User: My target is a VOC domain-containing protein from Chloroflexota, possibly a single domain of it. The site spans several strands and their neighboring loops, and my design is a helical, 82-residue minibinder.

Target: MPSPLVYFQIATPDTEAARAFYSALFDWKWGEPGGRSQSVDAQGPGDFDPKGSMLQLAEGVAPFVTPWFRVGDLVATVERALALGAQVLIPIRQGATGTHTCLVRGPDGQTLGIVQA

Starting binder: SEEIKEKLKQELYKIAEEPNLNKKRKKLKKLIKKVKKVSKNPDVVEAYTEYIDDIFDNDDLSDEQKEINAHQLVYYAIDEKI

Here is the predicted structure of the unmutated complex.
């Protein structure tokens, strides 16, 4: 069973420009109210319907996109990520809902989130 | 300095374990104020308190999404800030 992408963040110092670009390109549905932290529903084919949001960065910070994946065994996945050259940015932790998550940086420098199913 | 960044990251990791979202929000904003005190760009860092509030006030986000967005934002304020 693959580990689906379930959430993404669009981090940018210019949330208005990013919203305009993605709206023109993909016809995404954005949540209300609009703003610096705005949700988006990026509907896809099949059973996947990933949710996203914008994350406001300070002026001058380079923008990035963070994908979040759901996995069956977070501890084992993070151990494999480390063996493959990843760096842990935020260690495995339990959130207010009881869900465990981890933020890592892959060997190519890309950041990704991992959440326990 | 790298020593100060590591100390601030350890504070973030402790705050990340906070189960009460209202307390977490307040602790993250206090941590940003500590980052501001050691920043070369305190006005830029201060803006992150507003961005944290925007995240927690976004009712379209689940509690989990609020947490991961806010933690990541503060991590980058500590690690990649000006």
């Amino acid at each position: 069973m693959p580990s689906p992408l379930v959430y993404f963040q669009i981090a940018t110092p210019d949330t208005e420009a990013a919203r305009a670009f993605y709206s023109a390109l993909f016809d995404w549905k954005w949540g209300e109210p609009g703003g610096r932290s705005q949700s988006v529903d990026a509907q896809g084919p099949g059973d996947f319907d990933p949710k996203g949001s914008m994350l406001q960065l300070a002026e001058g910070v380079a923008p990035f996109v963070t994908p979040w994946f759901r996995v069956g065994d977070l501890v084992a996945t993070v151990e494999r990520a480390l063996a493959l050259g990843a760096q842990v940015l935020i260690p495995i932790r339990q959130g207010a809902t009881g869900t465990h998550t981890c933020l890592v940086r892959g060997p190519d420098g890309q950041t990704l989130g991992i959440v326990q199913a | 300095s790298e020593e100060i960044k590591e100390k601030l990251k350890q504070e973030l990791y402790k705050i990340a374990e906070e189960p009460n979202l209202n307390k977490k929000r307040k602790k993250l904003k206090k941590l940003i104020k500590k980052v501001k005190k050691v920043s070369k760009n305190p006005d830029v860092v201060e803006a992150y308190t507003e961005y944290i509030d925007d995240i927690f006030d976004n009712d379209d986000l689940s509690d989990e999404q609020k947490e991961i967005n806010a933690h990541q934002l503060v991590y980058y304020a500590i690690d990649e800030k000006i």

Model: All structures and binding outcomes here are computed, with no experiment behind them.

User: In binder helix 4, Ile68 touches target Tyr7, Trp68 and Thr101, while Gln72 hydrogen-bonds to target Gln9 and Thr66 and meets Leu103. Any binding penalty from p.Ile68Met with p.Gln72Thr?

Model: None; the prediction is a bonus, and this candidate becomes the parent for further swaps. Met68 keeps the same partners, and Thr72 retains Leu103 without the hydrogen bonds. Flexible methionine and shorter threonine may fit the strands better, though neither earns separate credit.

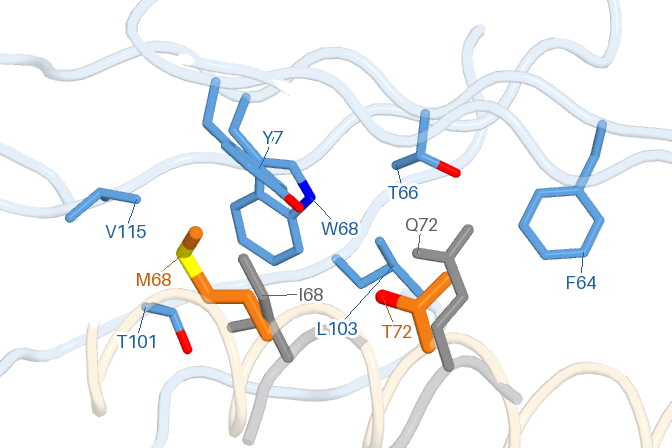
Swaps p.Ile68Met and p.Gln72Thr, old side chains gray and new orange, with target residues including Tyr7, Trp68 and Leu103 in blue. These views use one predicted model apiece and draw its polar contacts as dashes; the text goes by what most predictions agree on, which may be fewer bonds.

User: Binder loop residue Leu61 contacts target Tyr7, and Glu64 in helix 4 contacts target Thr99. Rate p.Leu61Phe with p.Glu64Ile: helps, hurts, or neutral?

Model: Hurts predicted binding badly, so the parent stays. Phe61 lies against target Ser37, Gln38, Ser39 and Ser53, while Ile64 keeps Thr99. These polar surroundings may suit the new hydrophobic groups poorly.

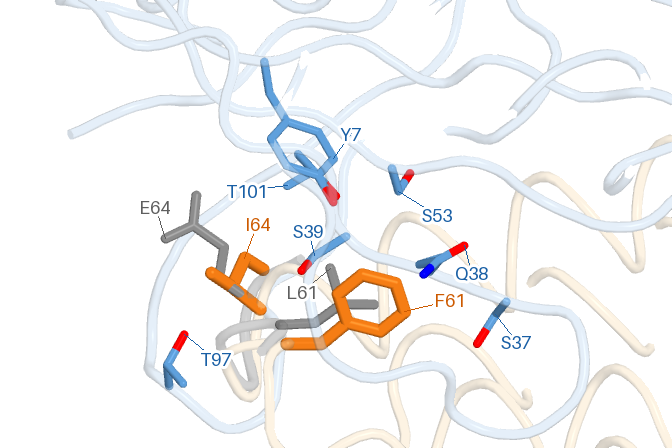
Swaps p.Leu61Phe and p.Glu64Ile with target Tyr7, Ser39, Ser53 and Thr97.

User: At that same Thr99 contact, does p.Glu64Tyr alone leave binding intact?

Model: No, it severely impairs modelled binding. Tyr64 adds target Val115, but binder Asp79 loses its salt bridge to target Arg105. Both replacements tried here remove a flexible, charged side chain, which may be what this position needs.

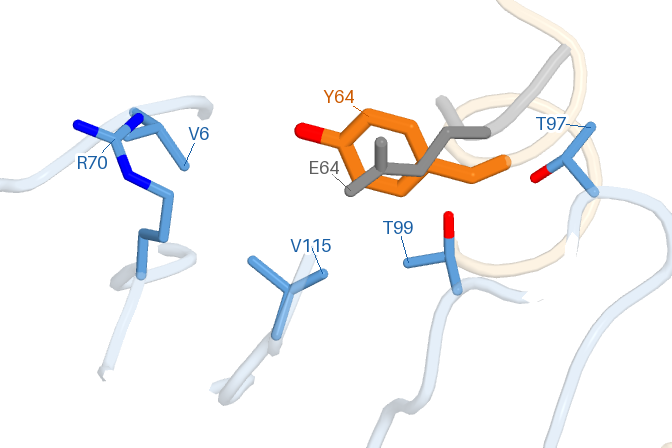
Swap p.Glu64Tyr with target Arg70, Thr99 and Val115.

User: Asp63 in helix 4 only grazes target Thr97. Is p.Asp63Gln something I'd regret ordering, binding-wise?

Model: Probably; predicted binding gets worse. Gln63 grazes Thr97 just as lightly, so the contacts don't explain the drop.

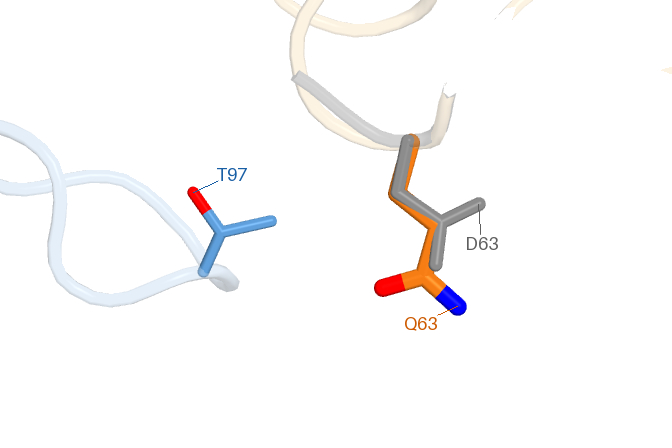
Swap p.Asp63Gln beside target Thr97.

User: In the binder's loops, Asn20 brushes target Ala96, Asn58 hydrogen-bonds to target Ser37 and Ser39, and Leu61 meets target Tyr7. Any penalty from p.Asn20Asp, p.Asn58Asp and p.Leu61Glu?

Model: Yes, a predicted penalty. Asp20 has no lasting contact and Asp58 loses the hydrogen bonds, although Glu61 gains one to Tyr7. The lost bonds or repulsion within an already acidic loop could be responsible.

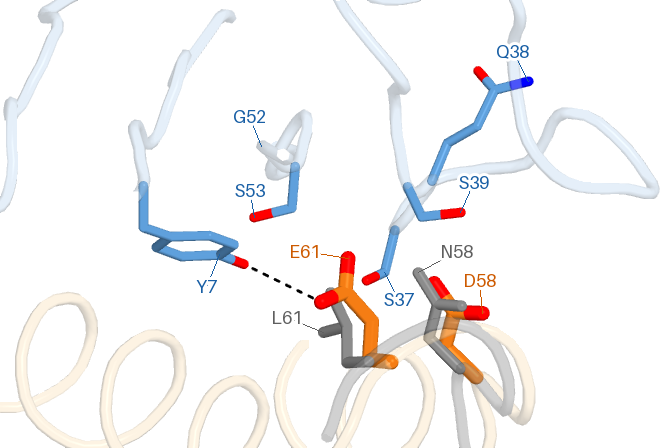
Swaps p.Leu61Glu and p.Asn58Asp with target Tyr7, Ser37 and Ser39.

User: Glu17 in helix 1 forms a salt bridge with target Arg93, and Leu61 still meets target Tyr7. How would you rate p.Glu17Asp with p.Leu61Ser?

Model: The pair hurts computed binding. Asp17 preserves the bridge, while Ser61 leaves Tyr7 and only skims target Ser39. Losing leucine's packing is a plausible cause, though it isn't isolated.

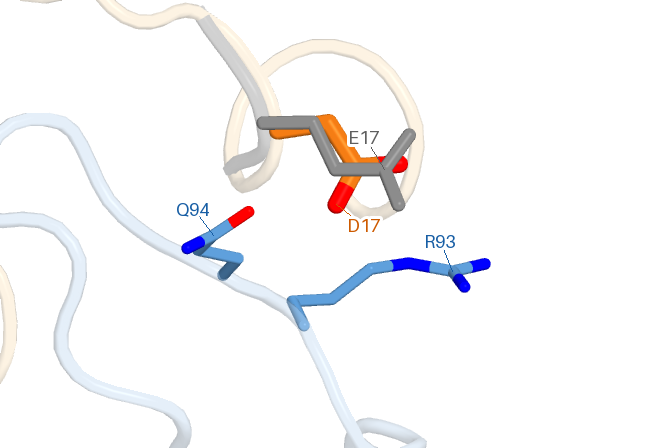
Swap p.Glu17Asp with target Arg93 and Gln94.

User: In helix 4, Glu67 rests on target Gly95 and Ala96, hydrogen-bonding to the latter's backbone. Met68 touches target Tyr7, Trp68 and Thr101, and Tyr75 covers target Leu89 and Ile90. Do p.Glu67Asp, p.Met68Phe and p.Tyr75Phe leave binding intact?

Model: No, predicted binding is far worse. This candidate can't be placed reliably on the target, so there are no contacts to interpret or single swap to blame.

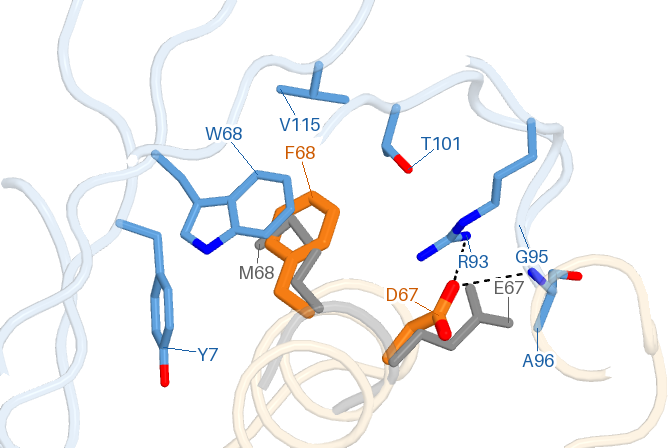
Swaps p.Met68Phe and p.Glu67Asp with target Tyr7, Trp68, Gly95 and Ala96.

User: Asn69 in helix 4 hydrogen-bonds to target Tyr7 and touches Gln9. Would I regret ordering p.Asn69Asp?

Model: No, it improves predicted binding and becomes the parent. Asp69 keeps those contacts and adds a hydrogen bond to target Ser53. A carboxylate can accept bonds from both hydroxyls, which probably suits this polar patch.

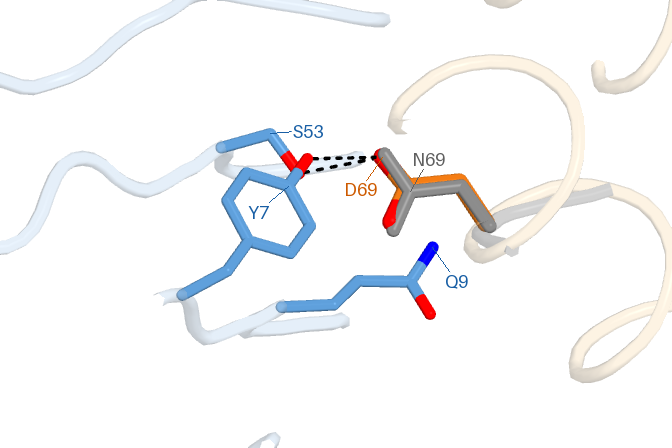
Swap p.Asn69Asp with target Tyr7, Gln9 and Ser53.

User: Ala16 in helix 1 touches target Arg93, and Ala47 in helix 3 has no stable partner. Tyr76 in helix 4 meets target Phe64 and hydrogen-bonds to Thr111. Any penalty from p.Ala16Val, p.Ala47Tyr and p.Tyr76Leu?

Model: None; modelled binding improves, and all three carry forward. Val16 keeps Arg93, Tyr47 reaches target Ala58, and Leu76 keeps Phe64 without the Thr111 bond. Extra packing may explain the gain, but the contributions can't be separated.

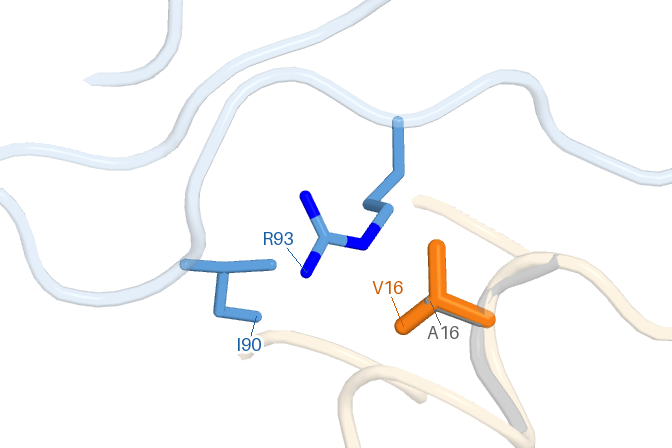
Swap p.Ala16Val with target Ile90 and Arg93.

User: With Val16 now against target Arg93, does p.Val16Tyr help, hurt, or make no difference?

Model: It hurts in the prediction. Tyr16 adds target Ile90, Gln94 and Gly95 and a hydrogen bond to Thr101, but binder Tyr13 loses its packing against target Leu89. The large ring may unsettle its neighbors.

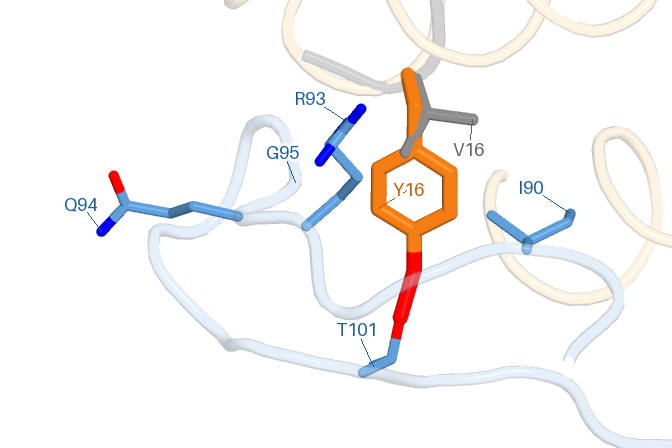
Swap p.Val16Tyr with target Ile90, Arg93, Gln94 and Thr101.

User: Binder loop residue Pro19 brushes target Ala96, Glu50 in helix 3 forms a salt bridge with target Arg36, and Glu67 holds the Ala96 backbone. Does binding survive p.Pro19Ser, p.Glu50Val and p.Glu67Tyr intact?

Model: No, it is predicted to suffer greatly, and the binder shifts position. Ser19 and Val50 make only glancing contacts, Tyr67 has no steady partner, and binder Glu17 loses its bridge to target Arg93. Removing polar anchors on separate target loops probably contributes.

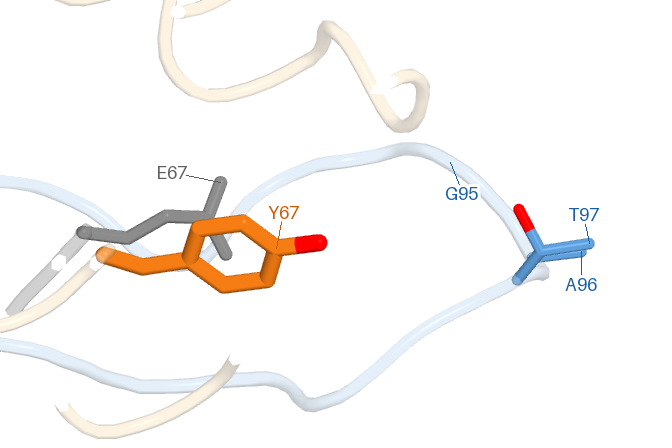
Swap p.Glu67Tyr with target Gly95, Ala96 and Thr97.

User: Binder loop residue Asp60 hydrogen-bonds to target Ser39, as Glu67 does to target Ala96. Would I regret p.Asp60Gln with p.Glu67Ile?

Model: Probably; expected binding gets worse. Gln60 keeps the Ser39 bond and adds target Gly31, whereas Ile67 hardly reaches Ala96. Isoleucine's side chain cannot hydrogen-bond, making it the likelier cause.

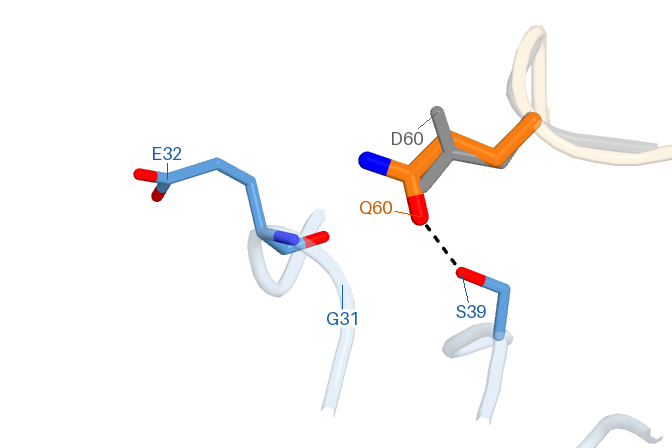
Swap p.Asp60Gln with target Gly31, Glu32 and Ser39.

User: Leu76 sits against target Phe64. Any binding penalty from p.Leu76Ser?

Model: None predicted, and no bonus either, so the parent keeps leucine. Ser76 nearly loses Phe64, suggesting that this contact contributes little.

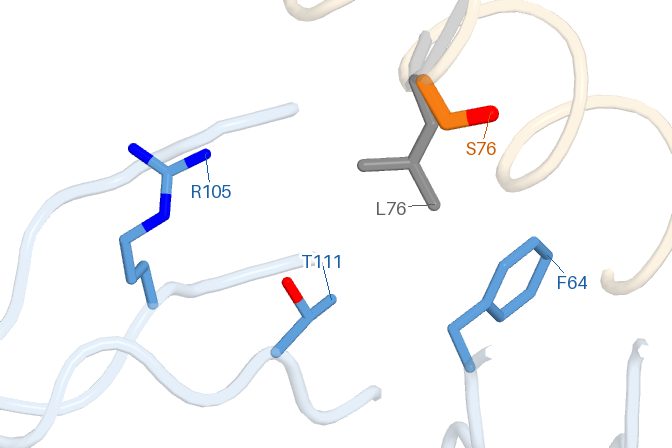
Swap p.Leu76Ser with target Phe64, Arg105 and Thr111.

User: Asp63 still just grazes target Thr97. Rate p.Asp63Met: helps, hurts, or neutral?

Model: Neutral in the model, so it isn't kept. Met63 makes fuller contact with Thr97 to no clear benefit. Since methionine also removes the charge, charge loss alone can't explain glutamine's penalty.

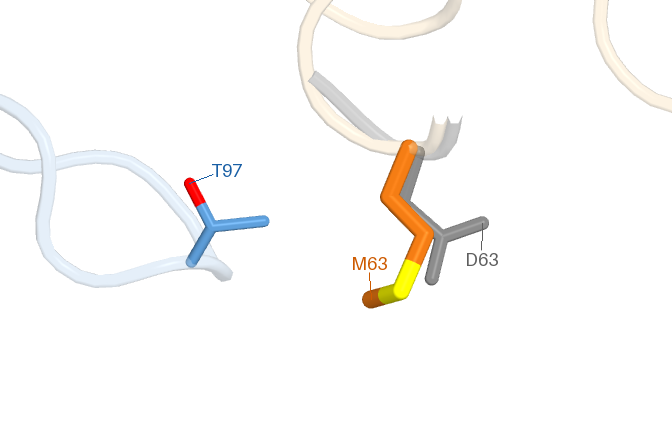
Swap p.Asp63Met beside target Thr97.

User: Thr72 contacts target Leu103. Does p.Thr72Val leave binding intact?

Model: Yes, predicted binding is essentially untouched, and threonine stays. Val72 meets target Thr66 and Trp68 as well as Leu103. The two side chains have similar shapes, so size may matter more than the hydroxyl.

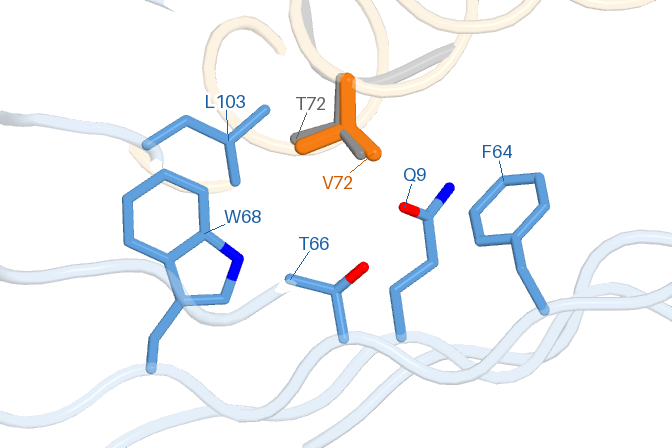
Swap p.Thr72Val with target Thr66, Trp68 and Leu103.

User: Asn58 hydrogen-bonds to target Ser37, and Tyr75 covers target Leu89 and Ile90. Is p.Asn58Tyr with p.Tyr75Pro an order I'd regret?

Model: Not really; computed binding is about the same, and the parent stands. Tyr58 spreads along the target's Glu32 loop, hydrogen-bonding to Glu32 and Ser39, while Pro75 keeps Leu89 and Ile90. Proline usually strains helices, so a gain and a cost might cancel.

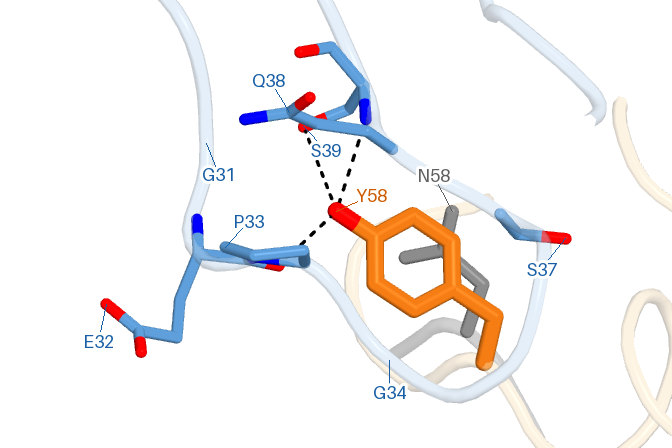
Swap p.Asn58Tyr with target Glu32, Pro33, Ser37 and Ser39.

User: Gln65 in helix 4 touches target Tyr7 and Pro50, hydrogen-bonding to the Pro50 backbone. Any penalty from p.Gln65Glu?

Model: None predicted, nor any bonus, so glutamine stays. Glu65 retains only Tyr7, and its carboxylate cannot donate to a backbone carbonyl. That bond appears dispensable.

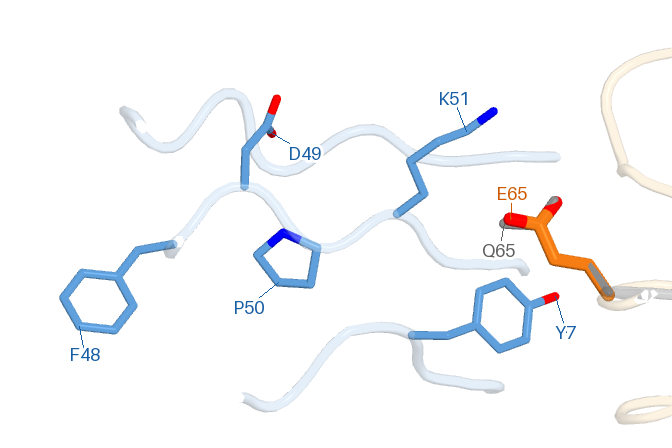
Swap p.Gln65Glu with target Tyr7, Phe48 and Pro50.

User: Which design comes out best overall?

Model: The parent carrying p.Ala16Val, p.Ala47Tyr, p.Ile68Met, p.Asn69Asp, p.Gln72Thr and p.Tyr76Leu. Its predicted binding is far better than the starting binder's, and its interface is modelled with confidence.

Final binder: SEEIKEKLKQELYKIVEEPNLNKKRKKLKKLIKKVKKVSKNPDVVEYYTEYIDDIFDNDDLSDEQKEMDAHTLVYLAIDEKI

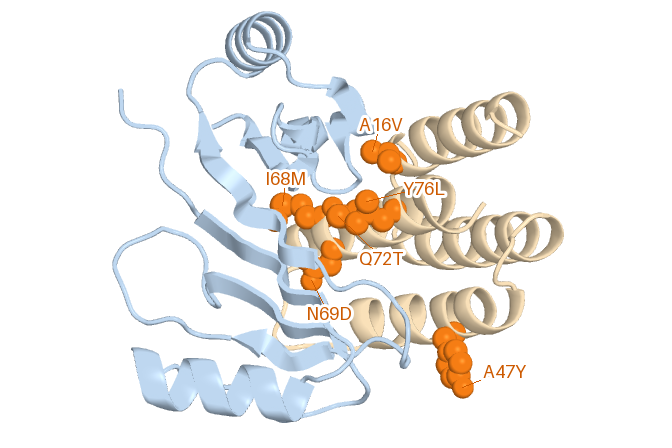
The final complex, with the target pale blue, the binder pale orange and side chains that differ from the start as orange spheres.

User: What does this target want from a binder?

Model: The predictions favor helix 4 lying across the strands, with Asp69 accepting hydrogen bonds from target Tyr7 and Ser53, the only gain traced to a single swap. Nearby, they favor the pairing of flexible Met68 against target Tyr7 and Trp68 with compact threonine or valine at 72 against target Leu103. Modestly sized Val16 by target Arg93 and aromatic Tyr47 by target Ala58 belong to another favorable combination.

Around that center, binder Glu17, Glu50, Asp54 and Asp79 pair with target arginines, and Glu67 holds the target's Ala96 backbone. Binder positions 65 and 76 tolerate losing a contact.

The predictions argue against tyrosine at binder positions 16 and 64, and glutamine at 63. They also favor keeping aliphatic Leu61 and acidic Glu67, though that evidence comes only from combined swaps. Above all, they favor matching each patch in size and polarity over adding bulk just to touch more of the target.